Mutating a minibinder against a bacterial recombinase

The binder covers a patch of a bacterial recombinase where a helix ends in a loop, with aromatic and charged side chains nearby. All structures and outcomes here are computed, and none is measured.

Target sequence: MKSRSPTKVETAWMAKLTELGCCVCWREYDVHTPTEIHHIDGKTKPEAHLKTIGLCYRHHREGVNNDRYVSRHPFKREFEKRYGTESSLLNWTRQQFE

Starting binder: SKEELLEKIAAEGPEGRGYARSLRALLEEAGQEGLSPEELASLRRRARKAKAYFAQFDDEGPTEAEILGERFAELLIREIEAKERQ

Computed backbone of the complex, before any changes:
């Protein structure tokens, strides 16, 4: 099943993520960094565009796994061990807007 | 001065603007009157985390924003530590 375009509500949520910055950089360093949108539950499920977090390039897809940081792609297990589960990062992210 | 550093950091494009925004917020919190010892210690730990972010680039050809960000964080740590000694 192919992903669909976001609705206005989902687009507003993603704009909030872009303004917030990388959730890992905030939690680890208290620093704002430019972010990319990461779908934690893939793009094809009905709620997919709301199950999103912001990750900077380094934490999202640079492909690094070392003492300084871990990229989510391709190192999901190591990323979650170091920074918390993607669900917990989503919960934290949602709390910033409550 | 720390304000001059923030202006220079913010001038370094989108990453620098983000850095300056979060570092300015930290500076403003640290400049409040009547901070408790616990609040000062928390701010010092947050400033040290920010320094650690920037320091990770020292051996990898840091950008100007990263160099200035580390310098700012170090000055802020020193300011907070001075307040802790009062």

Problem. Binder Y19, in helix 2, rests on target V31, while binder Y53, in helix 3, lies against target Y29, V31 and T33. Can you tell whether Y19L with Y53F loses or gains affinity?

Solution. It loses predicted affinity, and its placement on the target is uncertain. Either mutation could be responsible.

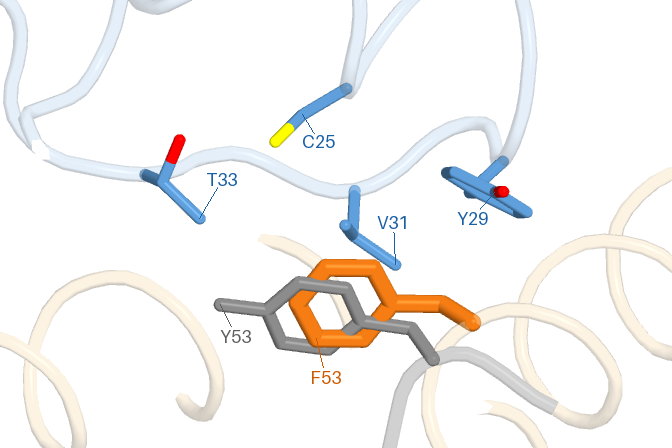
Y53F near target Y29, V31 and T33, with the old side chain gray, the new one orange and the target blue. Only one of the repeated predictions is pictured each time, with dashes for its possible hydrogen bonds; some don't hold up in repeat predictions, and the text doesn't count them.

Problem. Were the binder to carry Y19R alone, changing the ring that meets target V31, how would it fare?

Solution. Likely far worse than the start. No reliable pose emerges, but a charged, flexible arginine is plausibly a poor partner for hydrophobic valine.

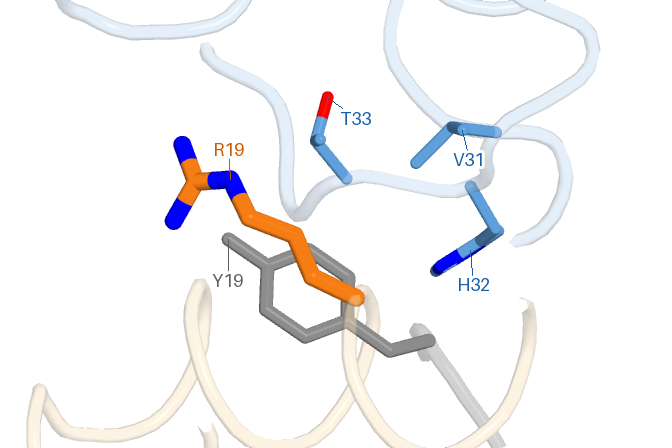
Y19R near target V31, H32 and T33.

Problem. Y53I replaces the ring lying across target Y29, V31 and T33. Does this variant lose affinity?

Solution. Yes, predicted affinity falls sharply, and the pose is uncertain. Isoleucine is still hydrophobic, so the ring's reach and flat shape probably matter.

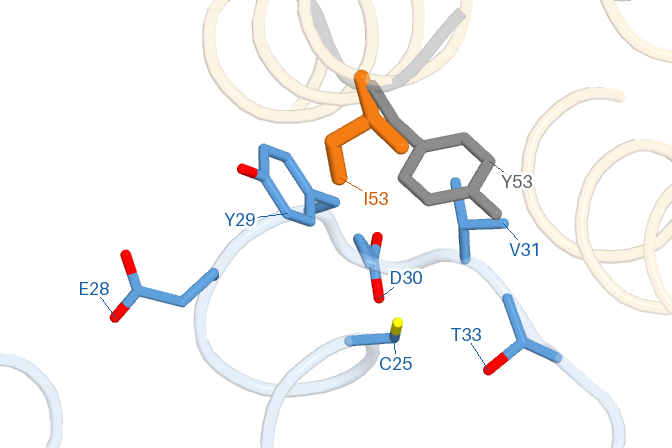
Y53I overlaid on the earlier pose, near target Y29, V31 and T33.

Problem. Y53K changes that same ring, and A52V enlarges a residue grazing target Y29. Does the pair give the target a stronger partner?

Solution. No, a much weaker one is predicted, with no dependable placement. Losing the ring is again a suspect, though the mutations are not separated here.

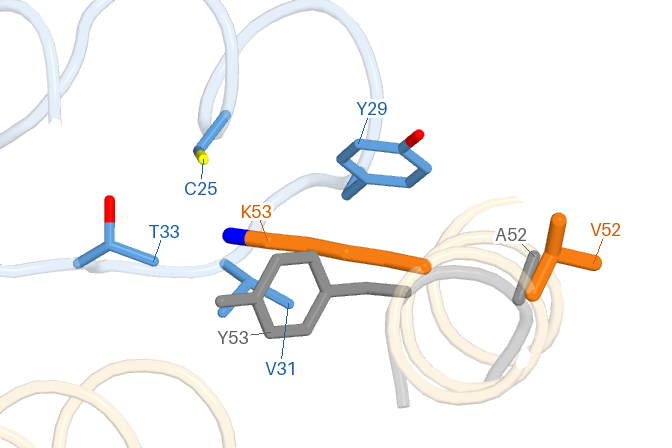
Y53K and A52V overlaid on the earlier pose, near target Y29, V31 and T33.

Problem. Binder R46, in helix 3, forms a salt bridge with target D30. Is binding enhanced by R46D together with the ring replacement Y53I?

Solution. No, predicted binding is greatly diminished, and the pose is unresolved. The aspartates might repel each other, but Y53I already causes a large loss alone.

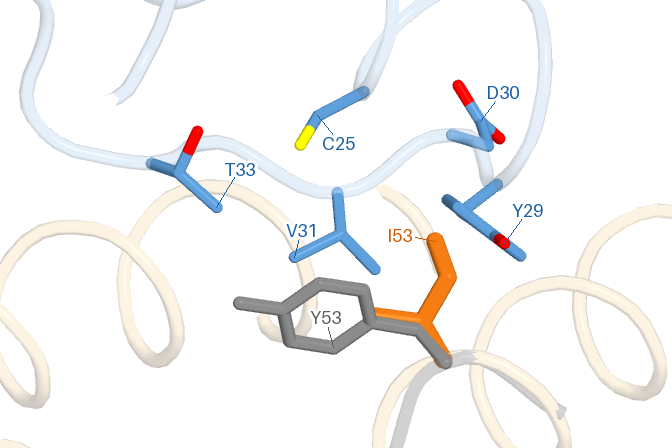
Y53I overlaid on the earlier pose, near target Y29, D30 and V31.

Problem. In binder helix 2, G18 skims target H32, while S22 nestles against target W26, V31 and H32 and hydrogen-bonds to the H32 backbone. Binder F57, in helix 3, leans on target R58. Do G18L, S22R and F57S make a better or a worse binder?

Solution. A far worse one, by prediction. Crowding against the target loop is possible, but there is no trustworthy pose to confirm it.

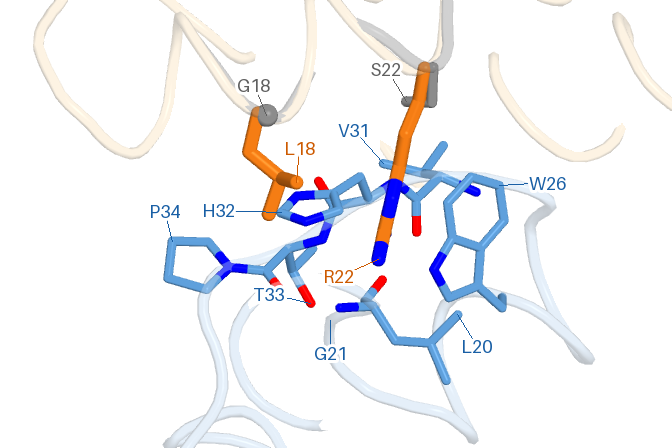
S22R and G18L overlaid on the earlier pose, near target W26, V31 and H32.

Problem. Binder D58 sits in a loop, without lasting target contact. Would you say D58E loses or gains affinity?

Solution. Neither gain nor loss is predicted. The glutamate also finds no steady partner, which may explain the tie. Nearby contacts shift, with binder K49 taking over the salt bridge to target D30 from binder R46. We keep the starting design.

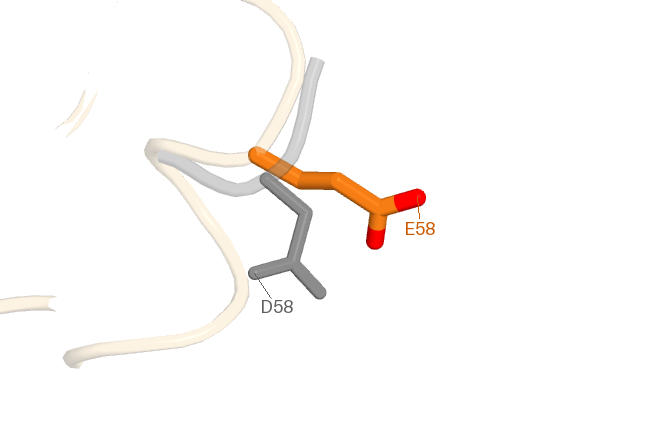
D58E, with the old binder overlaid on the new pose and no target residue close enough to draw.

Problem. Binder E15, in helix 2, touches target P34, and binder Y19 touches target V31. Binder A50, in helix 3, hydrogen-bonds to target Y29, backbone to backbone. How would a variant carrying E15Q, Y19R and A50K fare?

Solution. Likely far worse, and it cannot be placed reliably. Y19R alone could account for this, so we learn little about its companions.

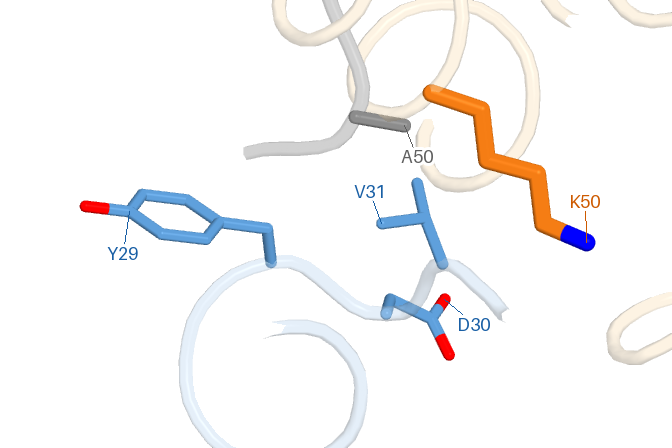
A50K near target Y29, D30 and V31.

Problem. F57P replaces the ring against target R58. Does this variant lose affinity?

Solution. Yes, a loss is predicted, with an uncertain pose. Proline removes the aromatic surface and may also distort the end of helix 3.

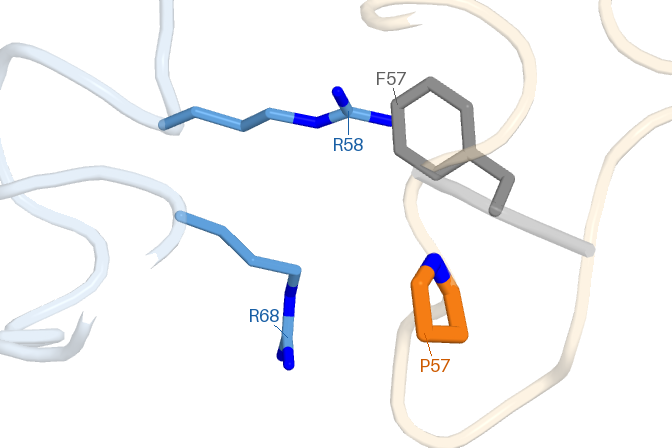
F57P near target R58 and R68.

Problem. G18S adds a small polar side chain where the binder only brushes target H32. Could you judge whether the target gets a stronger partner?

Solution. Yes, a far stronger one is predicted. Binder S18 hydrogen-bonds to the target's H32 side chain and the backbone of H32 and T33, and fits against both residues and P34. Serine seems small enough to enter this space while satisfying the loop's polar groups.

Elsewhere, binder Y19 reaches target T33, binder A52 meets target Y29, and binder E66 pairs with target R58, while binder E15 eases off target P34. We carry G18S forward.

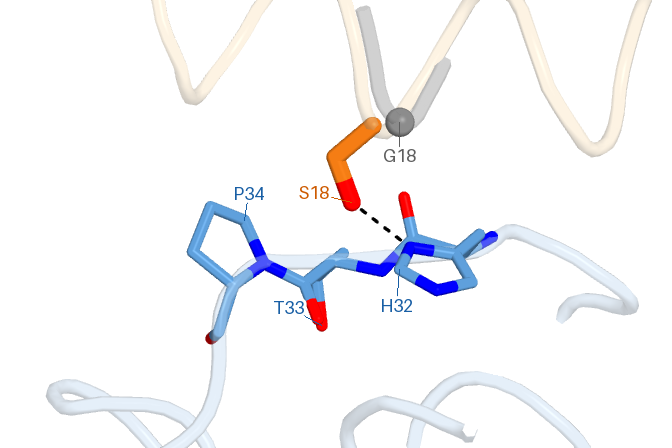
G18S near target H32, T33 and P34.

Problem. Binder Y19 now covers target V31 and T33. In helix 3, binder K49 lies against target Y29, whose backbone bonds to binder A50. Is binding enhanced by Y19F, K49R and A50P?

Solution. No, it is predicted to fall far below the best design so far, with no settled pose. Proline is a suspect because it lacks a backbone NH and strains helices, but its effect is not isolated.

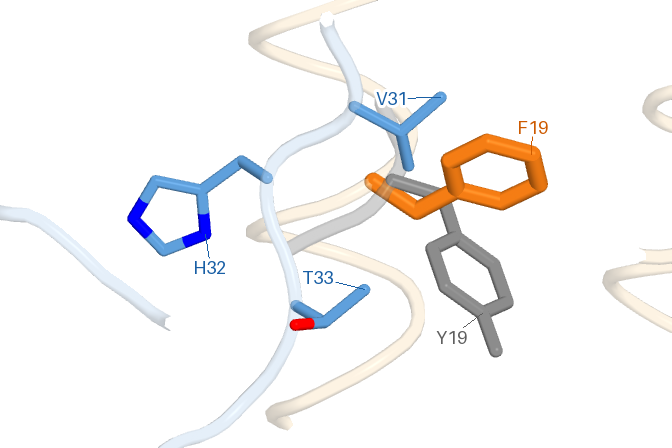
Y19F overlaid on the earlier pose, near target V31, H32 and T33.

Problem. Along helix 3, binder R46 pairs with target D30, binder A52 touches target Y29, and the backbone of binder Q56 bonds to target R68. Do R46Y, A52Q and Q56T make a better or a worse binder?

Solution. A much worse one is predicted. Losing the charge beside target D30 may contribute, but without a reliable pose the cause stays open.

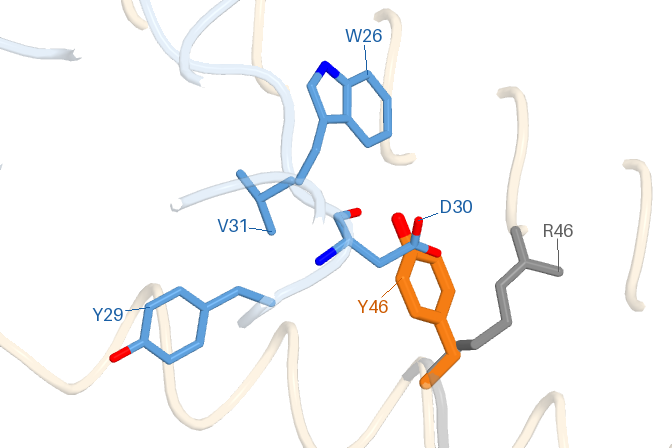
R46Y overlaid on the earlier pose, near target W26, Y29 and D30.

Problem. Binder E15 grazes target P34. Binder E60, in a loop, and E66, in helix 4, form salt bridges with target R68 and R58 respectively. Does combining E15W, E60K and E66R lose or gain affinity?

Solution. It gains predicted affinity. Binder W15 spreads over target T33, P34 and C56, while binder K60 and R66 have no steady partners. Binder R21 loses a hydrogen bond to target H32, and binder A52 loosens from target Y29. The broad tryptophan ring plausibly outweighs these losses, although no variant tests it alone. All three mutations are kept.

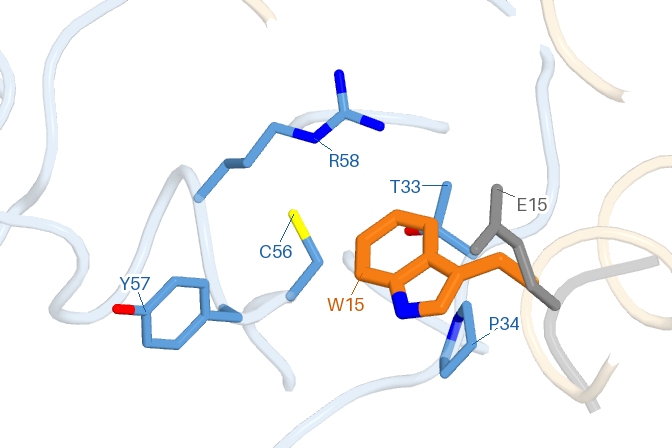
E15W near target T33, P34 and C56.

Problem. Binder Y19 still contacts target V31 and T33. Were the binder to carry Y19F alone, how would it fare?

Solution. Likely worse than the best design so far. Phenylalanine keeps the contact with target V31 but loses T33, suggesting that tyrosine's hydroxyl supplies useful reach.

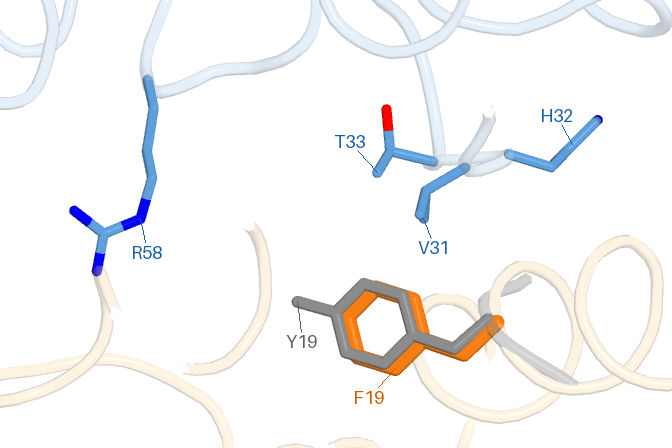
Y19F near target V31 and T33.

Problem. Y19L changes that same tyrosine, S22R the serine against target W26, V31 and H32, and D58G a loop residue just reaching target R68. Does this variant lose affinity?

Solution. Yes, a large loss is predicted, and the pose is unclear. Both helix 2 mutations have appeared in earlier losing variants, but we cannot divide the blame.

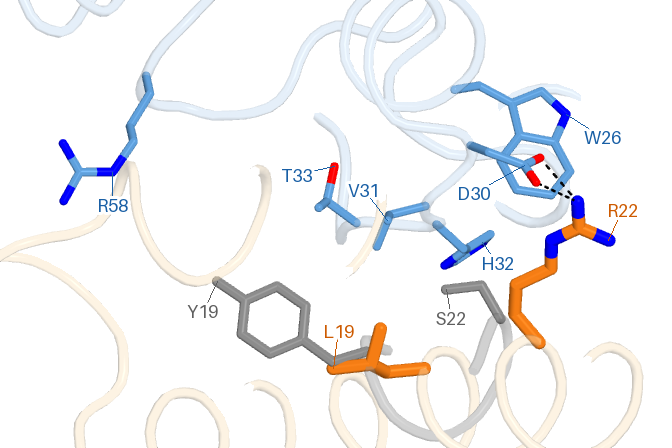
S22R and Y19L near target W26, V31, H32 and T33.

Problem. Now take S22M alone, replacing the serine bonded to the backbone of target H32. Does it give the target a stronger partner?

Solution. No, a far weaker one is expected, with no convincing placement. Methionine lacks the hydroxyl and, like arginine, is probably too long for this space.

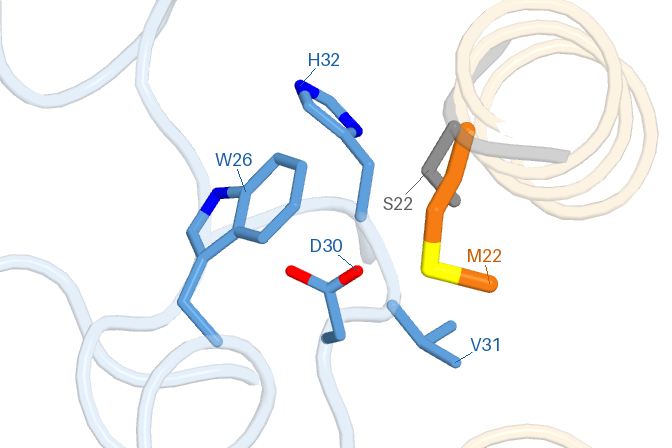
S22M overlaid on the earlier pose, near target W26, V31 and H32.

Problem. Binder A52 makes only glancing contact with target Y29. Is binding enhanced by A52V alone?

Solution. No, predicted binding is essentially unaltered. Valine does settle against target Y29, apparently to little benefit, and is not kept. This points to Y53K as the trouble in their earlier pairing.

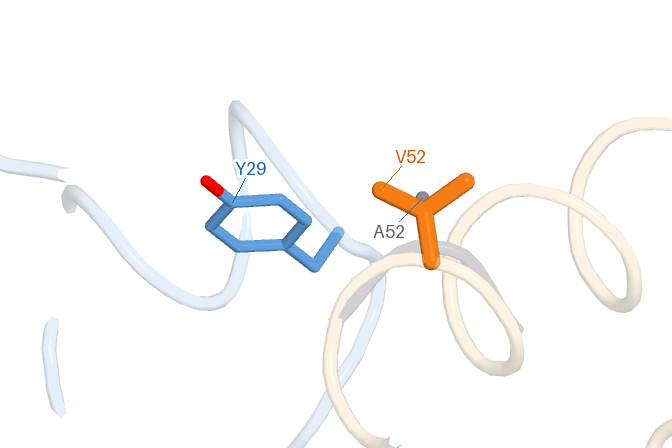
A52V near target Y29.

Problem. Binder Q56 now hydrogen-bonds to target Y29. Would you judge Q56L a better or a worse binder?

Solution. Neither, as predicted binding stays comparable. The bond to target Y29 goes, and leucine's backbone bonds to target R68, so the glutamine amide seems dispensable. Leucine is not kept.

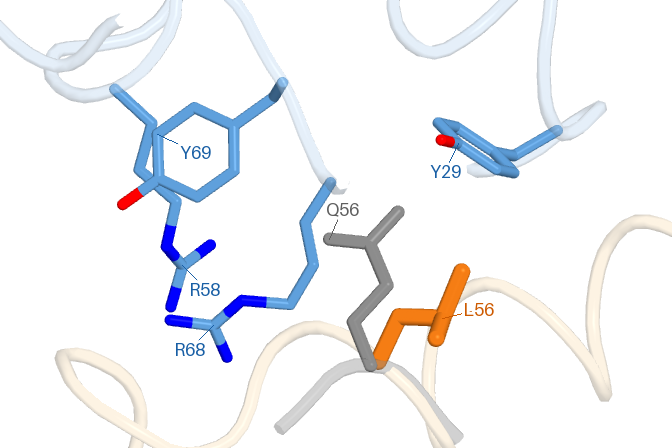
Q56L near target Y29 and R68.

Problem. Binder K49 rests against target Y29, to which binder Q56 hydrogen-bonds. Can you tell whether K49R with Q56V loses or gains affinity?

Solution. It gains predicted affinity, and both mutations are kept. Binder R49 hydrogen-bonds to the backbone of target W26, R27 and E28, lies along E28 and Y29, and takes over the D30 salt bridge from binder R46. Arginine's branched, positive tip probably suits the carbonyls exposed at this helix end.

Binder V56 fits against target Y29 and R68. Binder F57 also reaches target Y29, while binder W15 and the K60 backbone engage target R58. Either mutation, or both, could supply the gain.

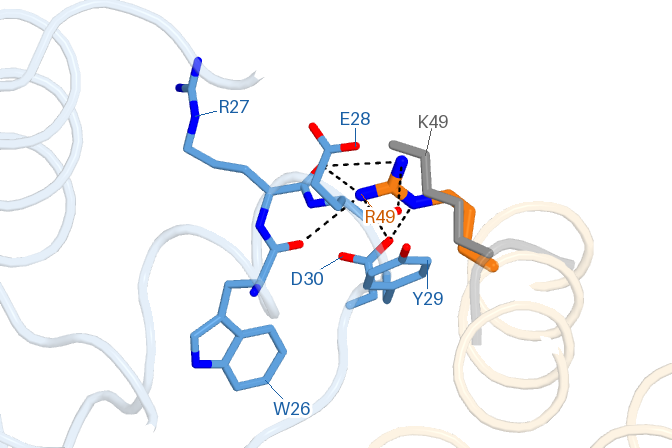
K49R near target W26, R27, E28, Y29 and D30.

The best design overall carries E15W, G18S, K49R, Q56V, E60K and E66R. It is predicted to bind far better than the start, through a confidently modelled interface.

Final binder: SKEELLEKIAAEGPWGRSYARSLRALLEEAGQEGLSPEELASLRRRARRAKAYFAVFDDKGPTEARILGERFAELLIREIEAKERQ

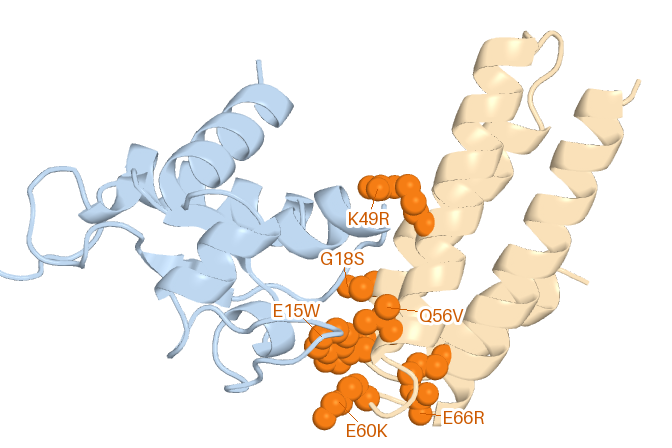
The final complex, with the target pale blue, the binder pale orange and side chains that differ from the start as orange spheres.

What, then, does this target want? Against its loop from V31 to P34, the predictions favor small hydrogen-bonding serines at binder positions 18 and 22, with tyrosines at 19 and 53. As parts of combined changes, they favor a broad ring at binder position 15, arginine at 49 facing the target's helix end and D30, and valine at 56 beside the retained F57.

The predictions are largely indifferent to A52V and D58E. They argue against long side chains at binder position 22, replacing either tyrosine, and putting proline into the contacting stretch of helix 3.